The target is a transcriptional repressor from Bacteroidales.

Target sequence: MSLTESYTLLSPSRLTEMMHNAGVRPSVQRIAVLSHIANLRRHPTADEIYTDLVEEFPSMSRTTVYNSLHALTSGRLVKELEIESGNRHYDFALQPPHGHFICRRCGRITDVEIPDGIELSLMPGFRADSMDVYFKGICKDCTE
Starting binder sequence: MKIKEVEAPVKLADLDGSRPKRVDVDLITEDGRVIKAKANVNLVETKDGKEIVAFQLINAENNLWIVGAFEAEPLDEDTLKLTPLEVEELQ

The two are predicted to dock like this:
Amino acid sequence: MSLTESYTLLSPSRLTEMMHNAGVRPSVQRIAVLSHIANLRRHPTADEIYTDLVEEFPSMSRTTVYNSLHALTSGRLVKELEIESGNRHYDFALQPPHGHFICRRCGRITDVEIPDGIELSLMPGFRADSMDVYFKGICKDCTE
Amino acid sequence: MKIKEVEAPVKLADLDGSRPKRVDVDLITEDGRVIKAKANVNLVETKDGKEIVAFQLINAENNLWIVGAFEAEPLDEDTLKLTPLEVEELQ
Repeated sequence: MSLTESYTLLSPSRLTEMMHNAGVRPSVQRIAVLSHIANLRRHPTADEIYTDLVEEFPSMSRTTVYNSLHALTSGRLVKELEIESGNRHYDFALQPPHGHFICRRCGRITDVEIPDGIELSLMPGFRADSMDVYFKGICKDCTE
Repeated sequence: MKIKEVEAPVKLADLDGSRPKRVDVDLITEDGRVIKAKANVNLVETKDGKEIVAFQLINAENNLWIVGAFEAEPLDEDTLKLTPLEVEELQ
């Protein structure tokens, strides 16, 4: 586990270690994709990742980005945000639990704290593996 | 290389935290060199509420890959001075 008390910068060496620990074979392309998500801490789509990286990585294809995201998601280093059909967003998975606010005006996805008191009482026969909290509306910048 | 500071021609207000911006930057090294490059920058917030700039530069032609976290202060109306908090270079 990475320990970043003051901020969330993760070196390529640290990301490589995380991949090894998660059973994901490292590659330069996979490290670049994970670093883009983890260090810039924004909720990019695969096309946004591709567009931002292809100028510096001519060998980067859209297929390589999708395959990298699949591997990283399978290794639980990246989390796919299920906000709307047809346009997947991605988040760094090794963060404290949080929710996401989606602005319908600008499309921005913002990390938000999950409200206190949201707990699932486990009933006999139920086991929760995860919880996802989404808020949809108008962000503060769009209400001004 | 040891980076003393970065000059980034971007306003703090233009970093809205939603998507990285690609910016032409001047990397100023501790030994006084100025290296011109393109980087992806974004505004992020640490868990104690401090705003910092996340920085990633990948230049495959020059075998240069830098990631970092920087404190930002306006140098002028259109330029930020970025001072390193943590910087890593992949060789």

No binder described here has been made or tested; the structures are computed, and every effect on binding is a prediction.

The first mutant carries Leu90 to His. Leu90 lies in the binder's C-terminal loop, where it rests against the target's Pro12. As a result of this substitution, predicted affinity increases, and His90 is carried forward. The histidine still touches Pro12, while Ile58 of the binder loses its contact with the target's Glu56. The contacts therefore do not explain the gain.

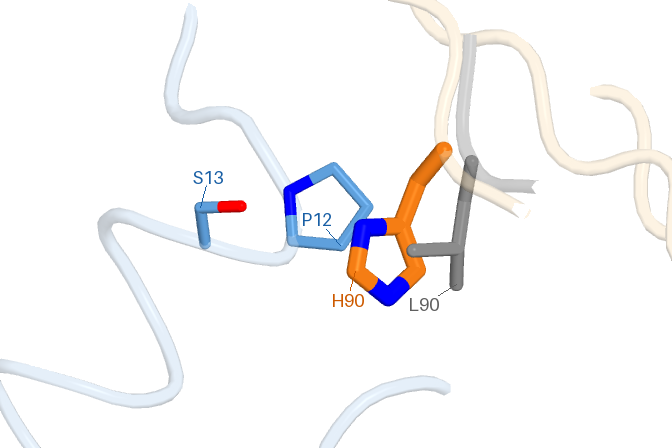
Leu90 to His beside the target's Pro12 and Ser13, with the old side chain in gray, the new one in orange and the target in blue. Here and below, any dashes link polar atoms that lie close in one sampled model; only those that persist from model to model count as bonds in the text.

The next mutant has Glu86 to Asp, on strand 6 of the binder. Glu86 lies against the target's Leu9. If the binder is given this substitution, it will likely bind the target worse, so Glu86 stays. Asp86 has no steady contact with the target, even though Arg22 and Ile58 of the binder both gain contacts with Glu56. The shorter side chain probably cannot reach Leu9.

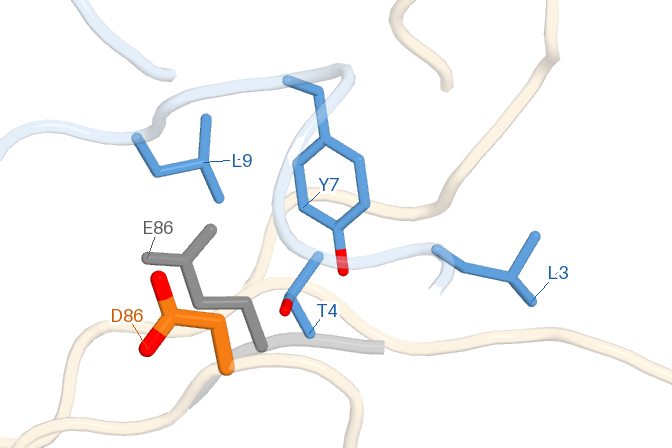
Glu86 to Asp, with the target's Leu3, Thr4, Tyr7 and Leu9.

Three substitutions come together in the next mutant: Asn42 to Asp, Lys47 to Glu and Glu88 to Asp. In the best design so far, Asn42 on strand 3 only grazes the target's Leu40, Lys47 in a loop touches Ser6, and Glu88 on strand 6 touches Ser11. The short version for the trio: likely far worse binding. The design before it is kept. The model settles on no reliable placement for the mutant, so its contacts cannot be read. Placing acids at 42 and 47 may be part of the trouble, but the three effects cannot be separated here.

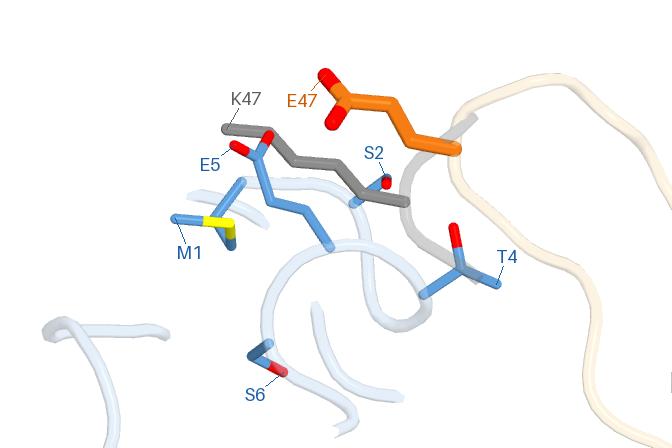
Lys47 to Glu, with the target's Met1, Ser2, Thr4, Glu5 and Ser6.

Pro20 to Tyr changes a binder loop that lightly touches the target's His36, Leu40 and Asp52. As a result of this substitution, predicted affinity decreases, and Pro20 is retained. Yet Tyr20 touches all three residues more fully and hydrogen-bonds to His36 and Asp52, and Ser18, Arg22 and Asn40 of the binder gain contacts too. The contacts alone would suggest the opposite result, so the cause remains open.

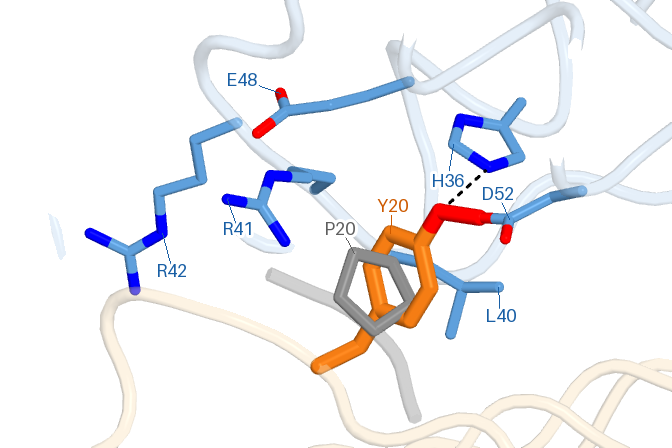
Pro20 to Tyr, with the target's His36, Leu40, Arg41, Arg42, Glu48 and Asp52.

Ala39 to Leu falls on strand 3, where the small alanine makes slight contact with the target's Glu56. If the binder is given this substitution, it will likely bind the target worse, and Ala39 stays. No dependable arrangement emerges for Leu39. One possibility is that the larger side chain is hard to accommodate.

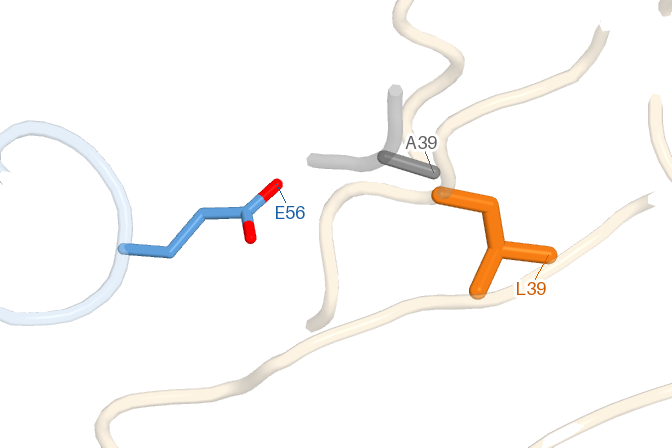
Ala39 to Leu, with the target's Glu56.

Gly17 to Leu sits in the loop before strand 2, where the glycine only brushes the target's Arg42. The short version for this substitution: likely no change in binding, and the glycine is kept. The backbone at Leu17 now hydrogen-bonds to Arg42. Elsewhere on the binder, Pro20 and Asn42 gain contacts with Arg42, and Arg22 gains a salt bridge with Glu56. These additions bring no predicted benefit, for reasons the contacts do not show.

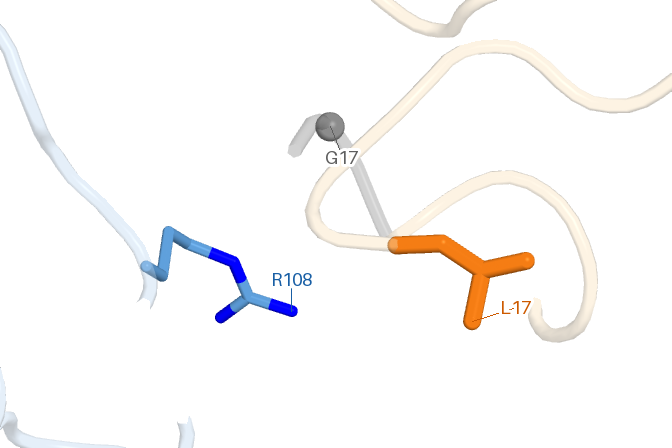
Gly17 to Leu, with the old binder laid onto the new pose and the target's Arg108 drawn.

The next mutant pairs Gly17 to Glu with Ile52 to Trp. Gly17 again has only a light contact with the target's Arg42, and Ile52, on strand 4, lies against Tyr7. As a result of the pair, predicted affinity decreases sharply, and neither substitution is carried forward. The mutant has no trustworthy pose. Tryptophan may be too large for the place beside Tyr7, but the pair does not show which substitution matters.

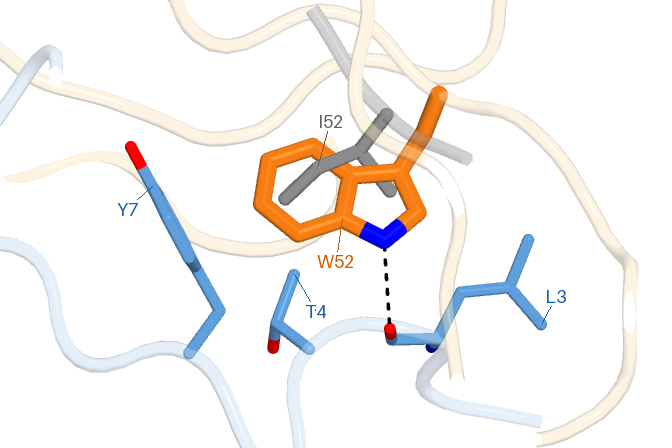
Ile52 to Trp, with the target's Leu3, Thr4 and Tyr7.

Asn40 to Leu is on strand 3. The asparagine side chain hydrogen-bonds to the backbone of the target's Asp52. If the binder is given this substitution, it will likely bind the target far better, and Leu40 joins the best design so far. The new side chain lies against the target's Leu40 and Asp52, and the binder's Pro20 gains contact with Arg42. A nonpolar side chain probably suits the target's own leucine, enough to outweigh the lost hydrogen bond.

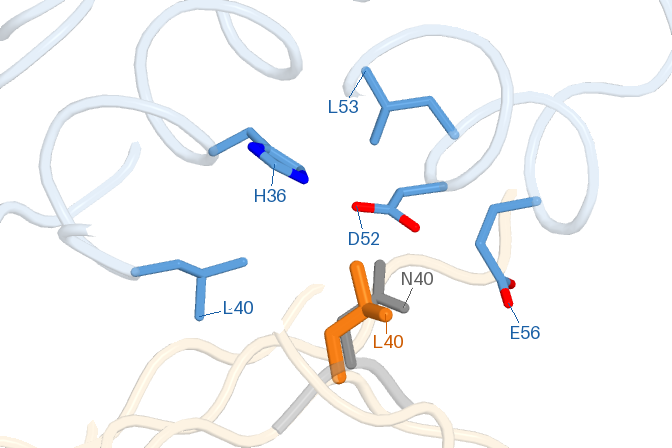
Asn40 to Leu, with the target's His36, Leu40, Asp52, Leu53 and Glu56.

His90 to Phe returns to the C-terminal loop, where the histidine touches the target's Pro12. The short version for this substitution: likely worse binding, and His90 remains. Phe90 reaches both Pro12 and Ser13, but three contacts vanish elsewhere: the binder's Asn42 with Arg42, Gln56 with Ser35 and Ile58 with Ala32. Those losses may outweigh the local gain.

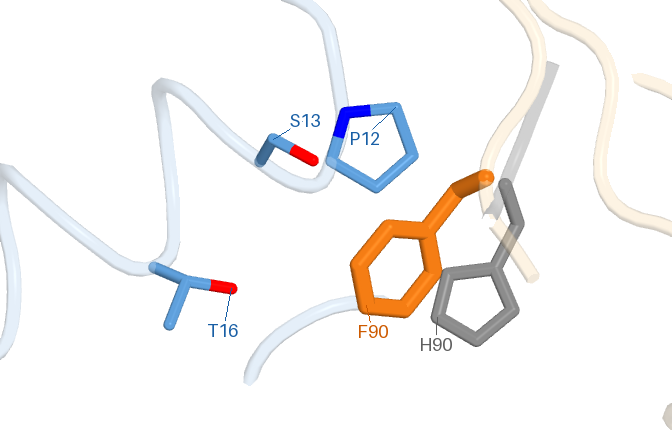
His90 to Phe, with the target's Pro12, Ser13 and Thr16.

Leu43 to Val and Gln91 to Leu are made together. Leu43, on strand 3, barely meets the target's Arg42, and Gln91, at the C-terminus, has no steady contact. As a result of the two substitutions, predicted affinity decreases, so both are dropped. Neither new side chain holds a steady contact, and the binder's Gln56 and Ile58 lose Ser35 and Ala32. The effect may be indirect, and it cannot be assigned to either position.

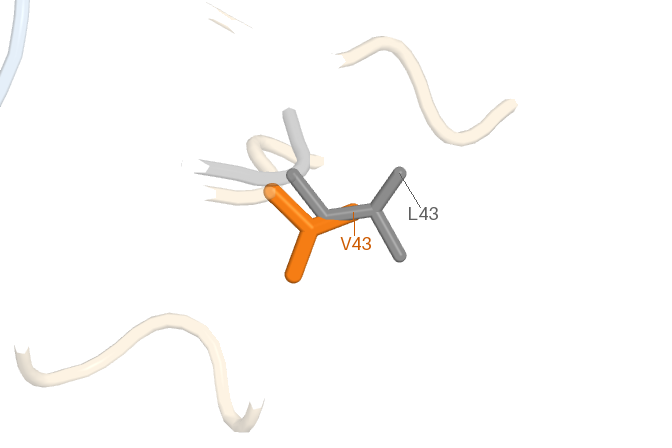
Leu43 to Val, where no target residue is close enough to be drawn.

The next mutant combines Leu40 to Ala, Asn42 to Asp and Glu45 to Asn, all on strand 3. The binder's Leu40 touches the target's Leu40 and Asp52. Asn42 hydrogen-bonds to the backbone of that same target leucine and to Arg42, while Glu45 has no steady contact. If the binder is given all three, it will likely bind the target far worse, and the best design so far stands. No new contacts can be read with confidence. Alanine offers less nonpolar surface than leucine, which may contribute, but the substitutions are not separated.

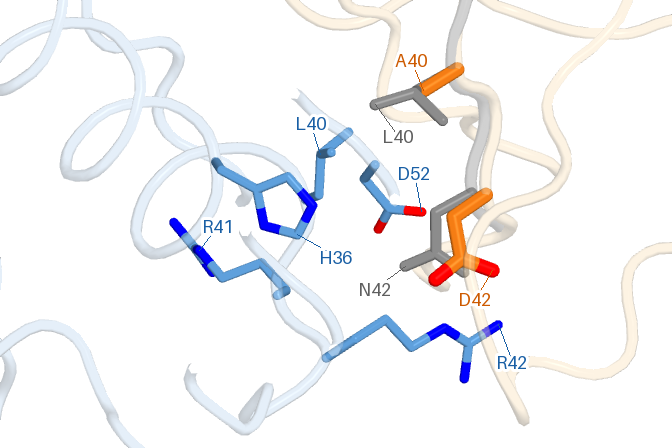
Asn42 to Asp and Leu40 to Ala, with the mutant laid onto the earlier design's pose and the target's His36, Leu40, Arg41, Arg42 and Asp52 drawn.

Another triple mutant has Arg22 to Glu, Leu40 to Met and Ala54 to Phe. Arg22, on strand 2, hydrogen-bonds to the backbone of the target's Asp52 and touches Glu55. The binder's Leu40 lies against the target's Leu40 and Asp52, and Ala54, on strand 4, touches Tyr7 and Leu40. The short version for the three: likely far worse binding. None is kept, and the mutant has no reliable pose. Reversing the charge at 22 would put a glutamate near acidic target residues, a plausible source of repulsion, though the other two changes may also contribute.

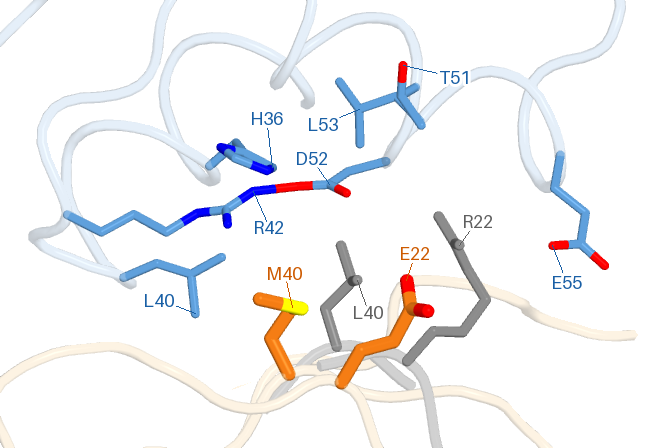
Arg22 to Glu and Leu40 to Met, with the target's His36, Leu40, Arg42, Thr51, Asp52, Leu53 and Glu55.

Asn42 to Asp is now made alone. The asparagine hydrogen-bonds to the backbone of the target's Leu40 and to Arg42. As a result of this substitution, predicted affinity decreases sharply, and Asn42 stays. Asp42 forms a salt bridge with Arg42, and the backbone of neighboring Leu43 hydrogen-bonds to it, but the bond to Leu40's backbone is gone, as is the binder's Gln56 contact with Ser35. The new charge pairing apparently does not make up for losing the neutral amide.

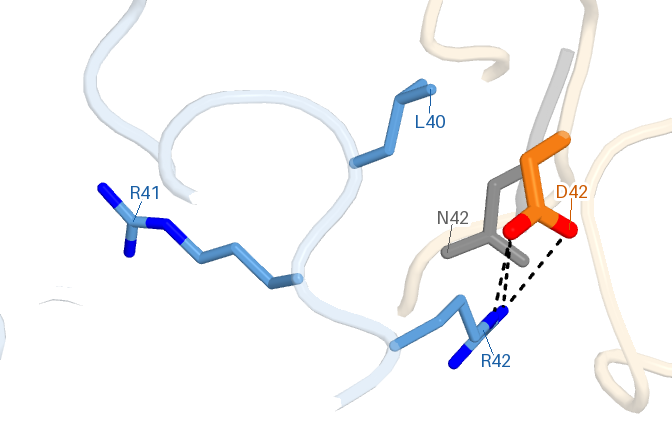
Asn42 to Asp, with the target's Leu40, Arg41 and Arg42.

Ala60 to Leu and Trp65 to Phe come as a pair. Ala60, in a loop, barely meets the target's Glu56, while Trp65, on strand 5, touches Pro12, Val28, Ile31 and Ala32. If the binder is given both, it will likely bind the target better, and both are carried forward. Leu60 now lies against Phe57. Phe65 keeps Pro12, Ile31 and Ala32, gives up Val28 and adds Ser35. Added nonpolar contact at 60 may help, but the pair does not reveal how the gain is shared.

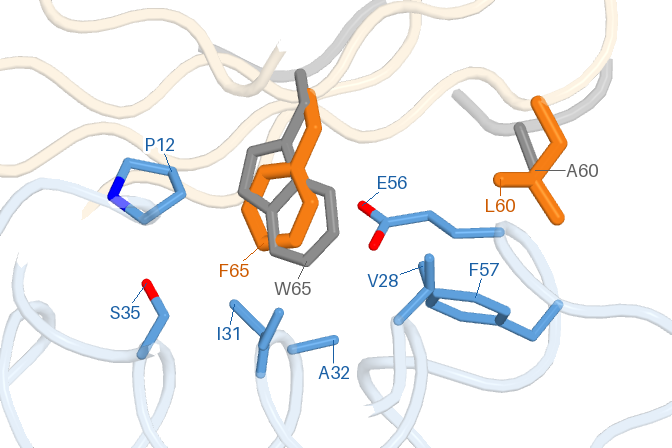
Trp65 to Phe and Ala60 to Leu, with the target's Pro12, Val28, Ile31, Ala32, Ser35, Glu56 and Phe57.

Ile52 to Leu and Ile58 to Leu both fall on strand 4. Ile52 touches the target's Tyr7; Ile58 touches Ala32, Glu56 and Phe57. The short version for the pair: likely far worse binding, so both isoleucines remain. Leu52 loses its steady contact, and Leu58 keeps only Phe57. The binder's Ala54, Glu86 and Glu88 also lose Tyr7, Leu9 and Ser11, despite new contacts from Ser18, Pro20 and Val67. Since both residue types are nonpolar, side-chain shape probably matters here, though the pair leaves each position's share unknown.

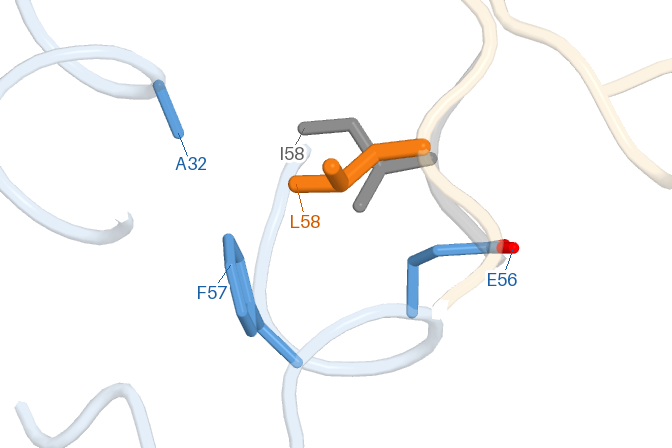
Ile58 to Leu, with the target's Ala32, Glu56 and Phe57.

The next mutant takes Asp16 to Ser, Ser18 to Thr and Asp24 to Ser. The backbone at Asp16, in a loop, hydrogen-bonds to the target's Arg108. Ser18, in the same loop, lightly touches Arg42 and Arg108, and Asp24, on strand 2, has no steady contact. As a result of the three substitutions, predicted affinity increases, and all are carried forward. Ser16 keeps the backbone bond, Thr18 lies against Gly107 and Arg108, Ser24 remains without contact, and Phe65 gains Val28. Threonine's slightly larger side chain may help, but no one substitution can take the credit.

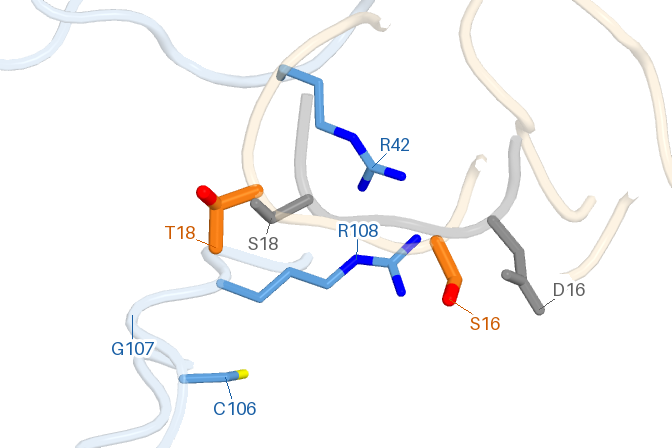
Ser18 to Thr and Asp16 to Ser, with the target's Arg42, Cys106, Gly107 and Arg108.

Glu86 to Met revisits strand 6, where the glutamate touches the target's Leu9. If the binder is given this substitution, it will likely bind the target no differently, and Glu86 is kept. Met86 touches Met1, Leu3 and Leu9, while the binder's Lys47 loses Glu5 and Ala54 loses Tyr7. The added nonpolar contact may simply be offset by those losses.

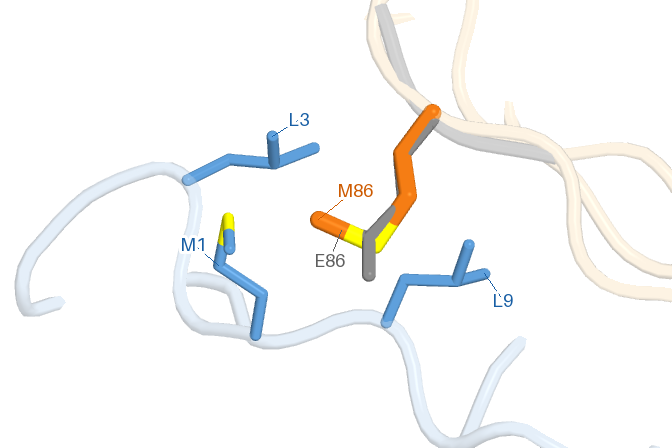
Glu86 to Met, with the target's Met1, Leu3 and Leu9.

The overall best is the mutant with Ser16, Thr18 and Ser24, which also carries Leu40, Leu60, Phe65 and His90 from earlier steps. It is predicted to bind far better than the starting design.

Final binder sequence: MKIKEVEAPVKLADLSGTRPKRVSVDLITEDGRVIKAKALVNLVETKDGKEIVAFQLINLENNLFIVGAFEAEPLDEDTLKLTPLEVEEHQ

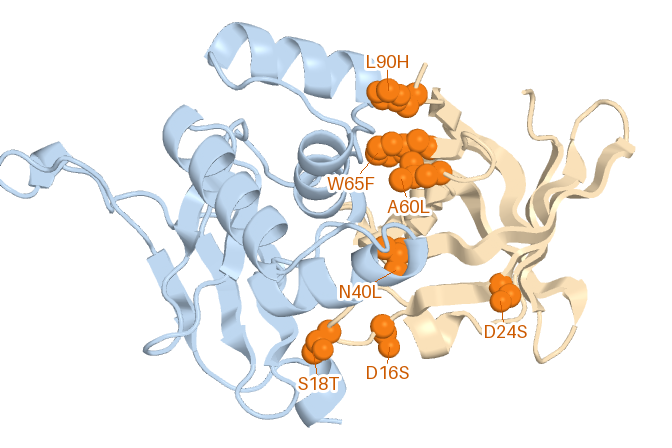
The whole final complex, with the target in pale blue, the binder in pale orange and the side chains that differ from the start as orange spheres.

The predictions favor a binder that meets this target with a nonpolar face bordered by well-placed polar groups. Position 40 wants leucine, against the target's Leu40 and Asp52; asparagine is predicted to be much weaker, while alanine and methionine appeared only in poor combinations. Position 42 wants the neutral amide of asparagine, which bonds to Leu40's backbone and to Arg42; aspartate is best avoided, even though it can pair with Arg42.

Isoleucines at 52 and 58 face Tyr7 and the Ala32, Glu56 and Phe57 patch. Replacing both with leucine is strongly disfavored, though their separate roles are unresolved. Phenylalanine at 65 and leucine at 60 work well together against the nonpolar surface from Pro12 to Ala32 and Phe57. Arginine at 22 suits the acidic Asp52, Glu55 and Glu56, and a glutamate there looks risky, though it was never tried alone.

At 86, the side chain should be long enough to reach Leu9: glutamate and methionine are predicted to be equivalent, aspartate worse. Histidine is favored at 90 over leucine or phenylalanine, for reasons the contacts leave unclear. Proline at 20 and alanine at 39 are better left alone. Serine at 16 and threonine at 18 suit the edge near Arg108, but their benefit was seen only together with serine at 24. The broader caution is that extra contacts do not guarantee better predicted binding, as tyrosine at 20 and phenylalanine at 90 both show.